Student: The target is glutamate-rich protein GrpB from Bacillaceae: MEVPIPNIKAKPVIDIMVEVTNISEVDKFNSEMEQLGYEVMGEYGIPKRRFFIKGGDNRTHHVHFYEEGNEEIARHLAFRDYMIAHPEEAIKYSELKQTLAEKSPTNITKYIEGKNNYIKAIDDKAETWRKTNLFN

The starting binder is a nanobody, numbered sequentially along its chain: QWQLVESGGGLVQAGGSLRLSCTASGFTHGYYDEAWYRQTAGNEREWVAFIELLSDTIYAKSVKGRFTISRDNAKNTVYLQMNSLKPEDTAVYYCATYVPRGRYGFSPHWGQGTPVTVSS

Computed backbone of the complex, before any changes:
Amino acid sequence: MEVPIPNIKAKPVIDIMVEVTNISEVDKFNSEMEQLGYEVMGEYGIPKRRFFIKGGDNRTHHVHFYEEGNEEIARHLAFRDYMIAHPEEAIKYSELKQTLAEKSPTNITKYIEGKNNYIKAIDDKAETWRKTNLFN
Amino acid sequence: QWQLVESGGGLVQAGGSLRLSCTASGFTHGYYDEAWYRQTAGNEREWVAFIELLSDTIYAKSVKGRFTISRDNAKNTVYLQMNSLKPEDTAVYYCATYVPRGRYGFSPHWGQGTPVTVSS
């Protein structure tokens, strides 16, 4: 899970977005990225992305490689931007997680399913909000 | 490849404490959601504690207030601090790392387990 929920006290995440013609060519540079201190994360939940993380005490660098028109990366970025703009949703998400844990005391699968349903709902809200903000 | 090694289990008297460790090699714990599970003979594994990528923690009701999950990224290790142990906590304890599969899916990667026995 790589959903940034806004927290004024959180350490900065630096997102570097790199658009490429052919995503499979990025795999040739895994060793070079490792030499720069990045961990090779593969798709890490977003199809046809290559994701690299380099962490430290002060800052975390996220590098996302993707092909033009990748709809999954667009959805992810809309989700991120929506959650940053709506900090009340972070509170709702935290309350939901507590409720789901209480309802699923012996099996985490229902906890995960409930979280996924919330994420799907936010994806829909984020898409609508993004279209509205394009005209502001 | 990826390995998870649990340690710290053993025999302890009721009311006592143990700290379990789960050390990763081949990947970094801090980039994934992590869980502890436990299993008694003849039963399915049940989750005990969950620590998310952004360090939110969730506990099963039976252990809340007694167990604490934490992560030390410098040692690439996830811990389960178990206090006020009861005989009902006797089980084999497993750590698991959740690897995302698509936007909504996950695959667990399991350790081999460490046994804990709490005597009366």

All structures and binding outcomes here are computed predictions, with no experiments behind them.

Binder Arg103, in CDR3, forms a salt bridge with target Asp123, touches Arg75 and shares a backbone hydrogen bond with Gly45. What verdict would you give Arg103Tyr?

Tutor: Unfavourable; predicted binding goes down. The variant has no reliable pose, so its contacts are unknown. Losing the positive charge that pairs with target Asp123 is a plausible cause.

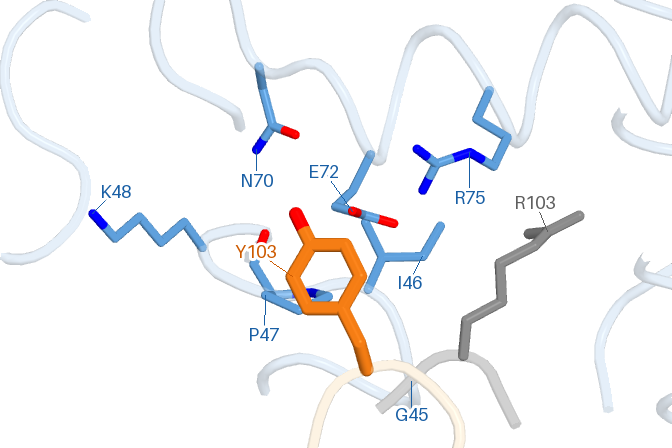
Arg103Tyr is overlaid on the parent pose near target Gly45, Glu72 and Arg75, with the old side chain gray, the new one orange and target residues blue. Here and below, any dashes link polar atoms that lie close in one sampled model; the description keeps to bonds found in a majority of the models.

Student: Binder Asp33, in CDR1, only grazes target Lys115, and Gly105, in CDR3, has no stable contact. Does Asp33Glu with Gly105Tyr impair binding?

Tutor: No, it greatly improves predicted binding, and this becomes the parent sequence. Glu33 forms a salt bridge with target Lys115, probably through its longer reach, while Tyr105 finds no steady partner. The pose also shifts, bringing binder Leu53 against target Tyr44 and shedding some CDR1 contacts, so neither mutation can take sole credit.

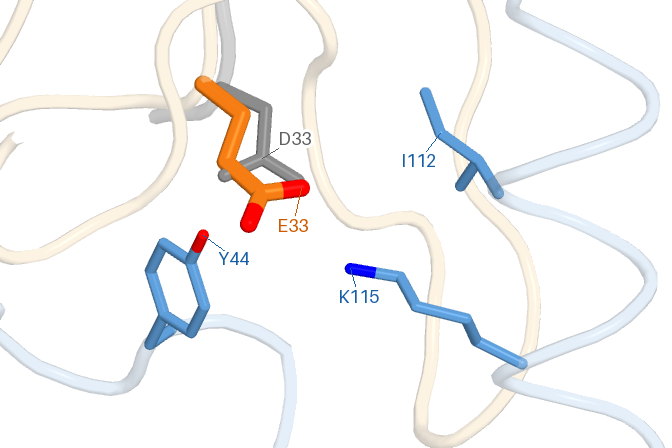
Asp33Glu is shown near target Tyr44, Ile112 and Lys115, with the old binder overlaid on the new pose.

Student: Binder Glu52, in CDR2, pairs with target Lys97 and Lys115 and hydrogen-bonds to Tyr111. Phe106, in CDR3, rests against target Ile112 and Asn116. Is Glu52Trp with Phe106Val expected to enhance or reduce affinity?

Tutor: Expected to reduce it sharply. In a shifted pose, Trp52 touches target Ile108 and Val106 has no lasting contact. Losing the charge pairs and shrinking the hydrophobic side chain could both contribute.

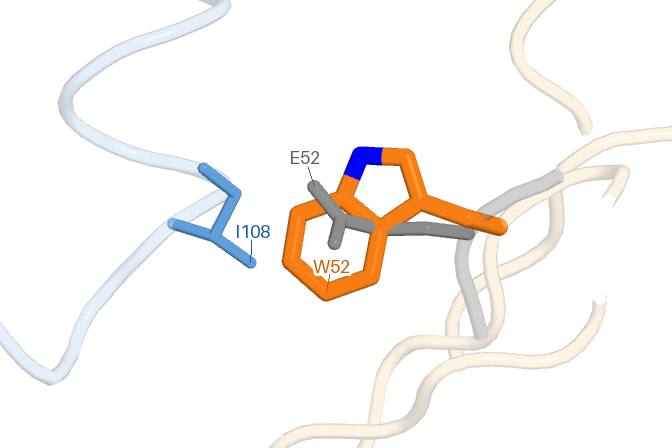
Glu52Trp is shown beside target Ile108, with the old binder overlaid on the new pose.

Student: Binder Pro100, in CDR3, lies against target Tyr44. True or false: Pro100Asp would cost some binding.

Tutor: True, much of the predicted binding is lost. No dependable pose emerges, but proline may shape the loop while offering the aromatic ring a nonpolar surface, roles that suit aspartate poorly.

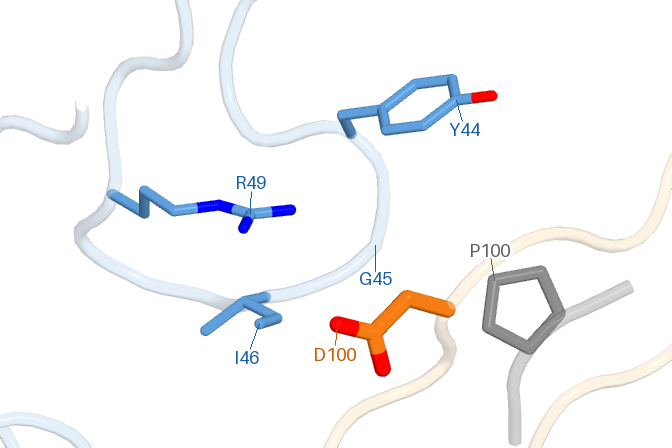
Pro100Asp is shown with target Tyr44, Gly45, Ile46 and Arg49.

Student: Binder Arg103 pairs with target Asp123. Its neighbour Tyr104 hydrogen-bonds to that aspartate and lies along target Ile119 and Lys120. What is your verdict on Arg103Gln with Tyr104Gln?

Tutor: Strongly unfavourable; predicted binding falls steeply. The pose is too uncertain to read. Glutamine supplies neither a charge nor an aromatic face, so the loop probably loses its grip on this target helix.

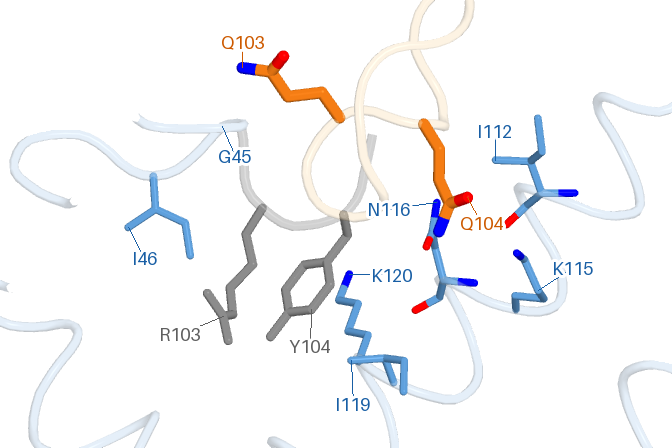
Arg103Gln and Tyr104Gln are overlaid on the parent pose near target Gly45, Asn116, Ile119 and Lys120.

Student: Binder Tyr31, in CDR1, touches target Glu39 and Met41, while Tyr98, in CDR3, meets target Ile108 and Ile112. Does Tyr31Arg with Tyr98Trp impair binding?

Tutor: No; predicted binding stays about level, and the parent sequence is kept. Arg31 forms a salt bridge with target Glu39, and Trp98 adds contact with target Thr109. The extra contacts bring no net benefit, possibly because the mutations offset each other.

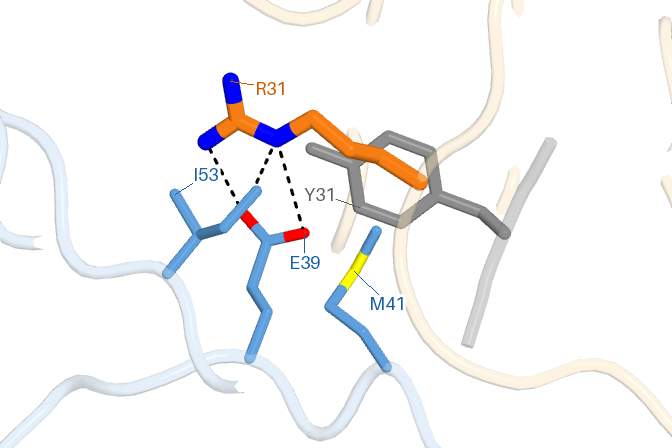
Tyr31Arg is shown with target Glu39, Met41 and Ile53.

Student: Binder Glu33 pairs with target Lys115, and Pro100 sits against target Tyr44. Should Glu33Asp with Pro100Ile enhance or reduce affinity?

Tutor: A large reduction is expected. Asp33 scarcely reaches target Lys115, Ile100 only brushes target Tyr44 and Gly45, and binder Phe106 loses its packing. That fits a need for proline at 100, though the two effects are not separated.

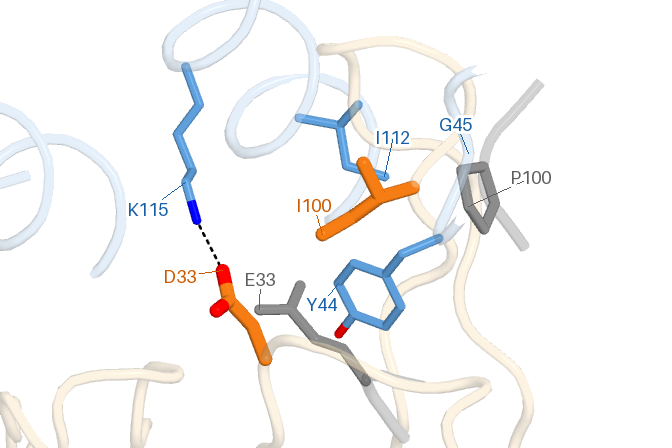
Glu33Asp and Pro100Ile are shown with target Tyr44, Gly45, Ile112 and Lys115.

Student: Binder Tyr31 contacts target Glu39 and Met41, and Phe106 contacts target Ile112 and Asn116. True or false: Tyr31Arg with Phe106Pro would cost binding.

Tutor: True, modelled binding weakens. Arg31 again pairs with target Glu39, but Pro106 makes no consistent contact. Removing the aromatic ring, or constraining the backbone there, may outweigh the salt bridge.

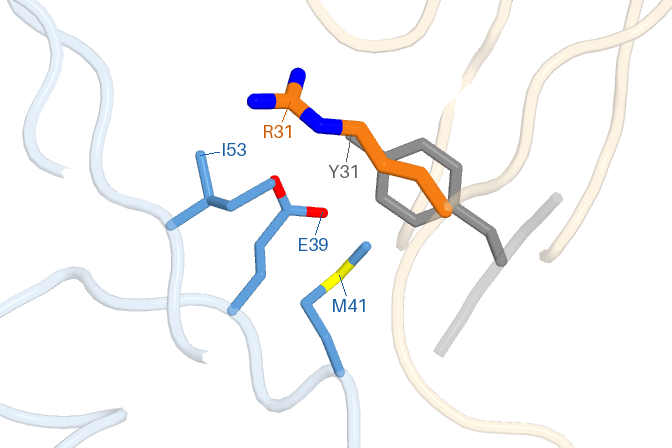
Tyr31Arg appears beside target Glu39, Met41 and Ile53.

Student: What verdict would you give Tyr31Arg alone, replacing the ring that touches target Glu39 and Met41?

Tutor: Favourable; predicted binding goes up, and this becomes the parent sequence. Arg31 bridges to target Glu39 while still leaning on Met41, so it seems to add charge complementarity without giving up packing. This also implies that Tyr98Trp and Phe106Pro each hold back the variants that carry them.

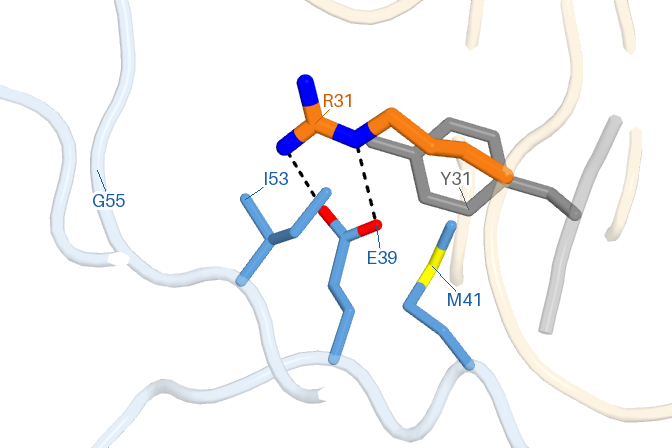
Tyr31Arg is shown among target Glu39, Met41, Ile53 and Gly55.

Student: Binder Tyr104 engages target Asn116, Ile119, Lys120 and Asp123, and Phe106 now touches target Tyr44 and Asn116. Does Tyr104Asn with Phe106Ser impair binding?

Tutor: Yes, predicted binding is severely impaired. Asn104 manages only a hydrogen bond to target Asn116, and Ser106 has no stable partner. Small polar side chains probably cannot cover the surface that the rings do.

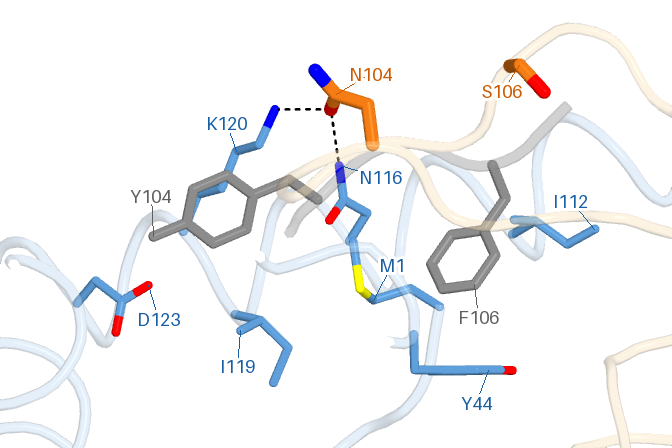
Tyr104Asn and Phe106Ser are shown with target Tyr44, Asn116, Ile119, Lys120 and Asp123.

Student: Binder Glu33 still pairs with target Lys115, and Tyr104 hydrogen-bonds to target Asp123. Is Glu33Asp with Tyr104Asp expected to enhance or reduce affinity?

Tutor: Expected to reduce it greatly. The pose moves, leaving Asp33 just grazing target Tyr44 and Asp104 hardly reaching target Asn116. Besides the lost salt bridge and ring, an acid at 104 may be unwelcome near target Asp123.

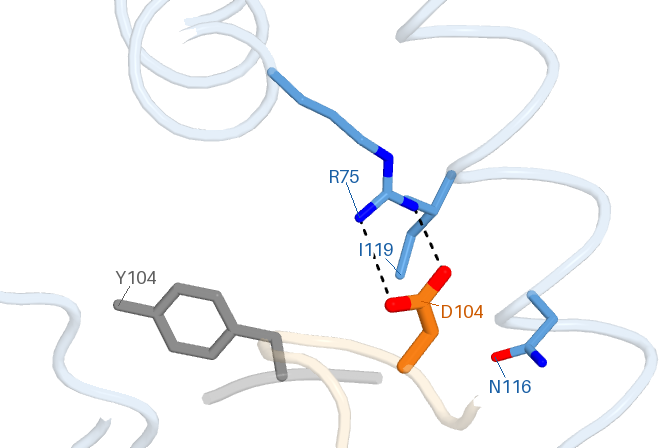
Tyr104Asp is shown near target Arg75, Asn116 and Ile119, with the old binder overlaid on the new pose.

Student: Binder Arg31 forms a salt bridge with target Glu39, as does Asp56, in CDR2, with target Lys11. True or false: Arg31Lys with Asp56Gln would cost binding.

Tutor: True, some predicted binding is lost. Lys31 touches target Glu39 and Met41 without the salt bridge, and Gln56 has no steady contact. Either missing charge pair could matter, and lysine apparently does not reproduce arginine's geometry here.

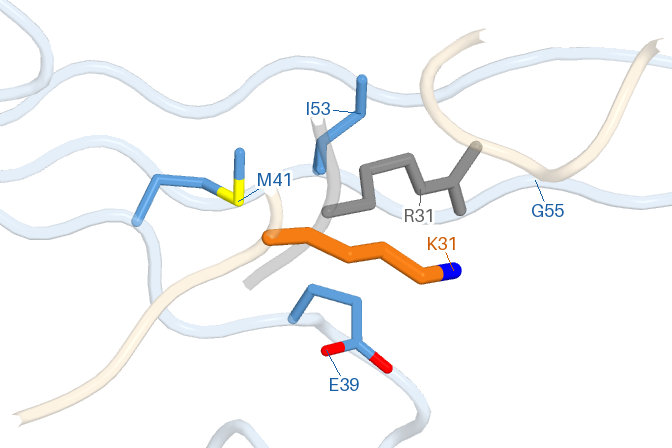
Arg31Lys is shown with target Glu39, Met41, Ile53 and Gly55.

Student: Binder Arg31 engages target Glu39 and Met41, while Leu54, in CDR2, has a backbone hydrogen bond to target Lys11. How would you judge Arg31Gly with Leu54Trp?

Tutor: Unfavourable; computed binding drops. Gly31 has only a backbone hydrogen bond to target Tyr44, while Trp54 spreads over target Val3, Val13, Thr60 and His62. That new packing may not make up for the missing arginine.

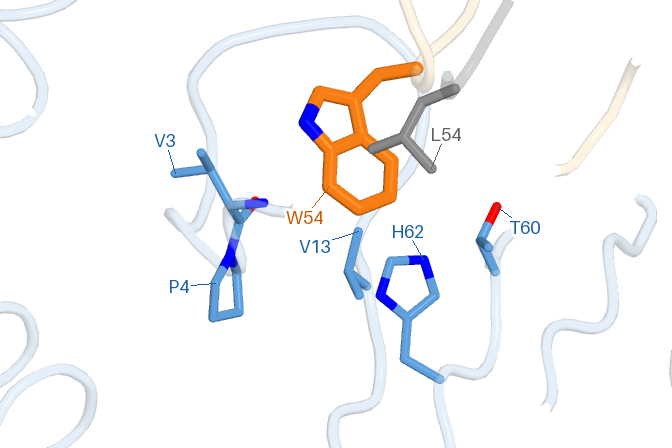
Leu54Trp is shown with target Val3, Val13, Thr60 and His62.

Student: Binder Ile58, in CDR2, rests on target Tyr111, and Glu33 pairs with target Lys115. Does Glu33Asp with Ile58Leu impair binding?

Tutor: No, it improves predicted binding, and both mutations enter the parent sequence. Leu58 reaches target Ala101 as well as Tyr111, while Asp33 gives up the salt bridge and only skims target Tyr44 and Ile112. Leucine's shape may fit these helical residues better, though its effect is not isolated. The bridge from position 33 appears dispensable in this setting.

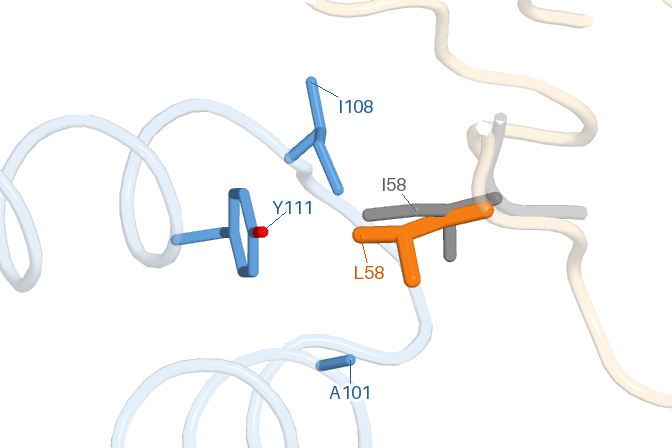
Ile58Leu is shown with target Ala101, Ile108 and Tyr111.

Student: Binder Leu54 now touches target Glu2, Arg59 and His62. Is Leu54Ile expected to enhance or reduce affinity?

Tutor: Expected to do neither, so the parent sequence stands. Ile54 keeps target Glu2 and Arg59 but loses His62, suggesting that the exact branching matters little here.

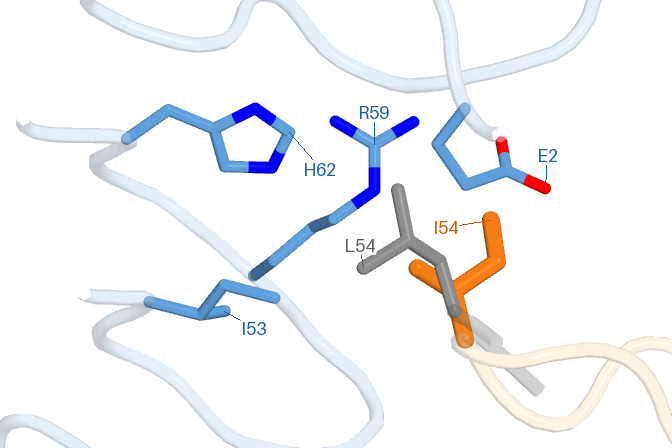
Leu54Ile is shown with target Glu2, Ile53, Arg59 and His62.

Student: Binder Arg103 pairs with target Asp123 and touches Met1, but also sits against the like charge of target Arg75. True or false: Arg103Leu would cost binding.

Tutor: True, and the predicted loss is large. Leu103 nestles against target Ile46 and Arg75, removing the like-charge contact along with the salt bridge. As with tyrosine and glutamine here, the likely problem is that a neutral side chain cannot replace the attraction to target Asp123.

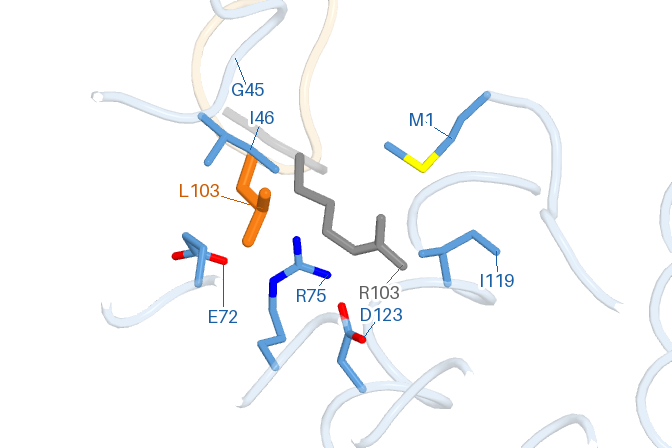
Arg103Leu is shown with target Met1, Ile46, Arg75 and Asp123.

Student: Binder Leu53, in CDR2, leans on target Tyr44. What verdict would you give Leu53Val?

Tutor: Neutral; predicted binding is flat, and the parent sequence keeps leucine. Val53 still reaches target Tyr44, so a smaller hydrophobic side chain seems sufficient.

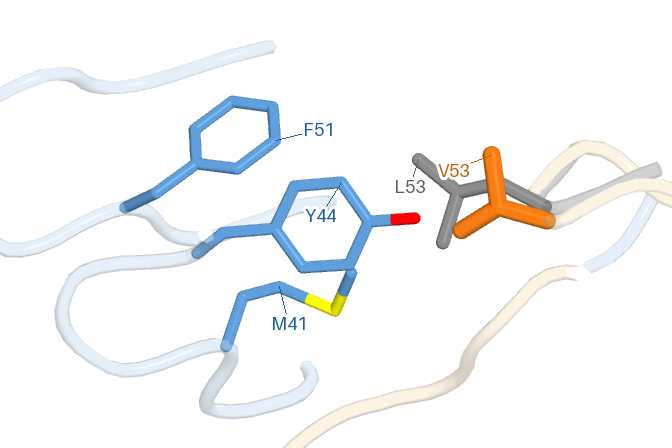
Leu53Val is shown with target Met41, Tyr44 and Phe51.

Student: Binder Asp56 now lies near another negative charge, target Glu2. Does Asp56Lys impair binding?

Tutor: Yes, predicted binding is badly impaired. Lys56 ends up near target Lys97, trading one like-charge neighbour for another, and binder Trp47 loses its hydrogen bonds to the backbone of target Ser104 and Pro105. Repulsion may be unsettling that framework contact.

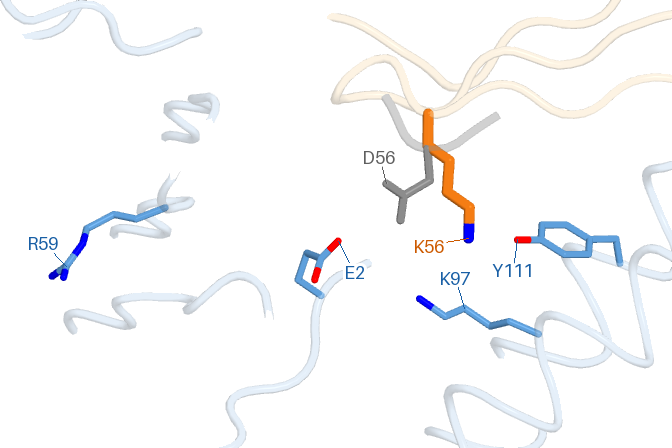
Asp56Lys is shown with target Glu2, Arg59, Lys97 and Tyr111.

Student: Which sequence ranks best overall?

Tutor: The one carrying Tyr31Arg, Ile58Leu and Gly105Tyr, with position 33 back at aspartate. Its interface is confidently modelled, and it is predicted to bind far better than the start: QWQLVESGGGLVQAGGSLRLSCTASGFTHGRYDEAWYRQTAGNEREWVAFIELLSDTLYAKSVKGRFTISRDNAKNTVYLQMNSLKPEDTAVYYCATYVPRGRYYFSPHWGQGTPVTVSS

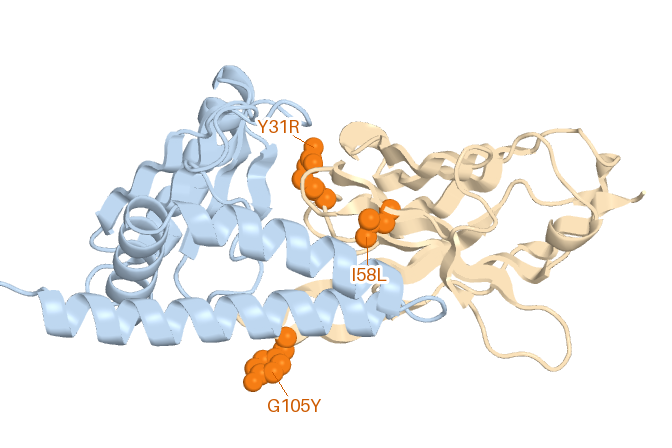
The whole complex shows the target in pale blue and the binder in pale orange, with side chains that differ from the start as orange spheres.

Student: What does this target want from a binder?

Tutor: In CDR3, the predictions favour Arg103 paired with target Asp123, aromatic Tyr104 and Phe106 along the helix from target Ile112 to Asp123, and Pro100 against target Tyr44. In CDR1, they favour Arg31, which serves both target Glu39 and Met41. In CDR2, they favour acidic Glu52 beside target Lys115 and hydrophobic Leu58 against target Ala101 and Tyr111. The evidence for binder positions 52, 58 and 104 comes only from paired mutations, and contacts do not explain what Tyr105 contributes. Binder Trp47 and Phe50 also cover the region around target Ile108, though no variant tests them.

Similar aliphatic side chains appear tolerated at binder positions 53 and 54. The predictions argue against neutralising 103, replacing the proline at 100, removing the rings at 104 and 106, enlarging 98 to tryptophan or putting lysine at 56.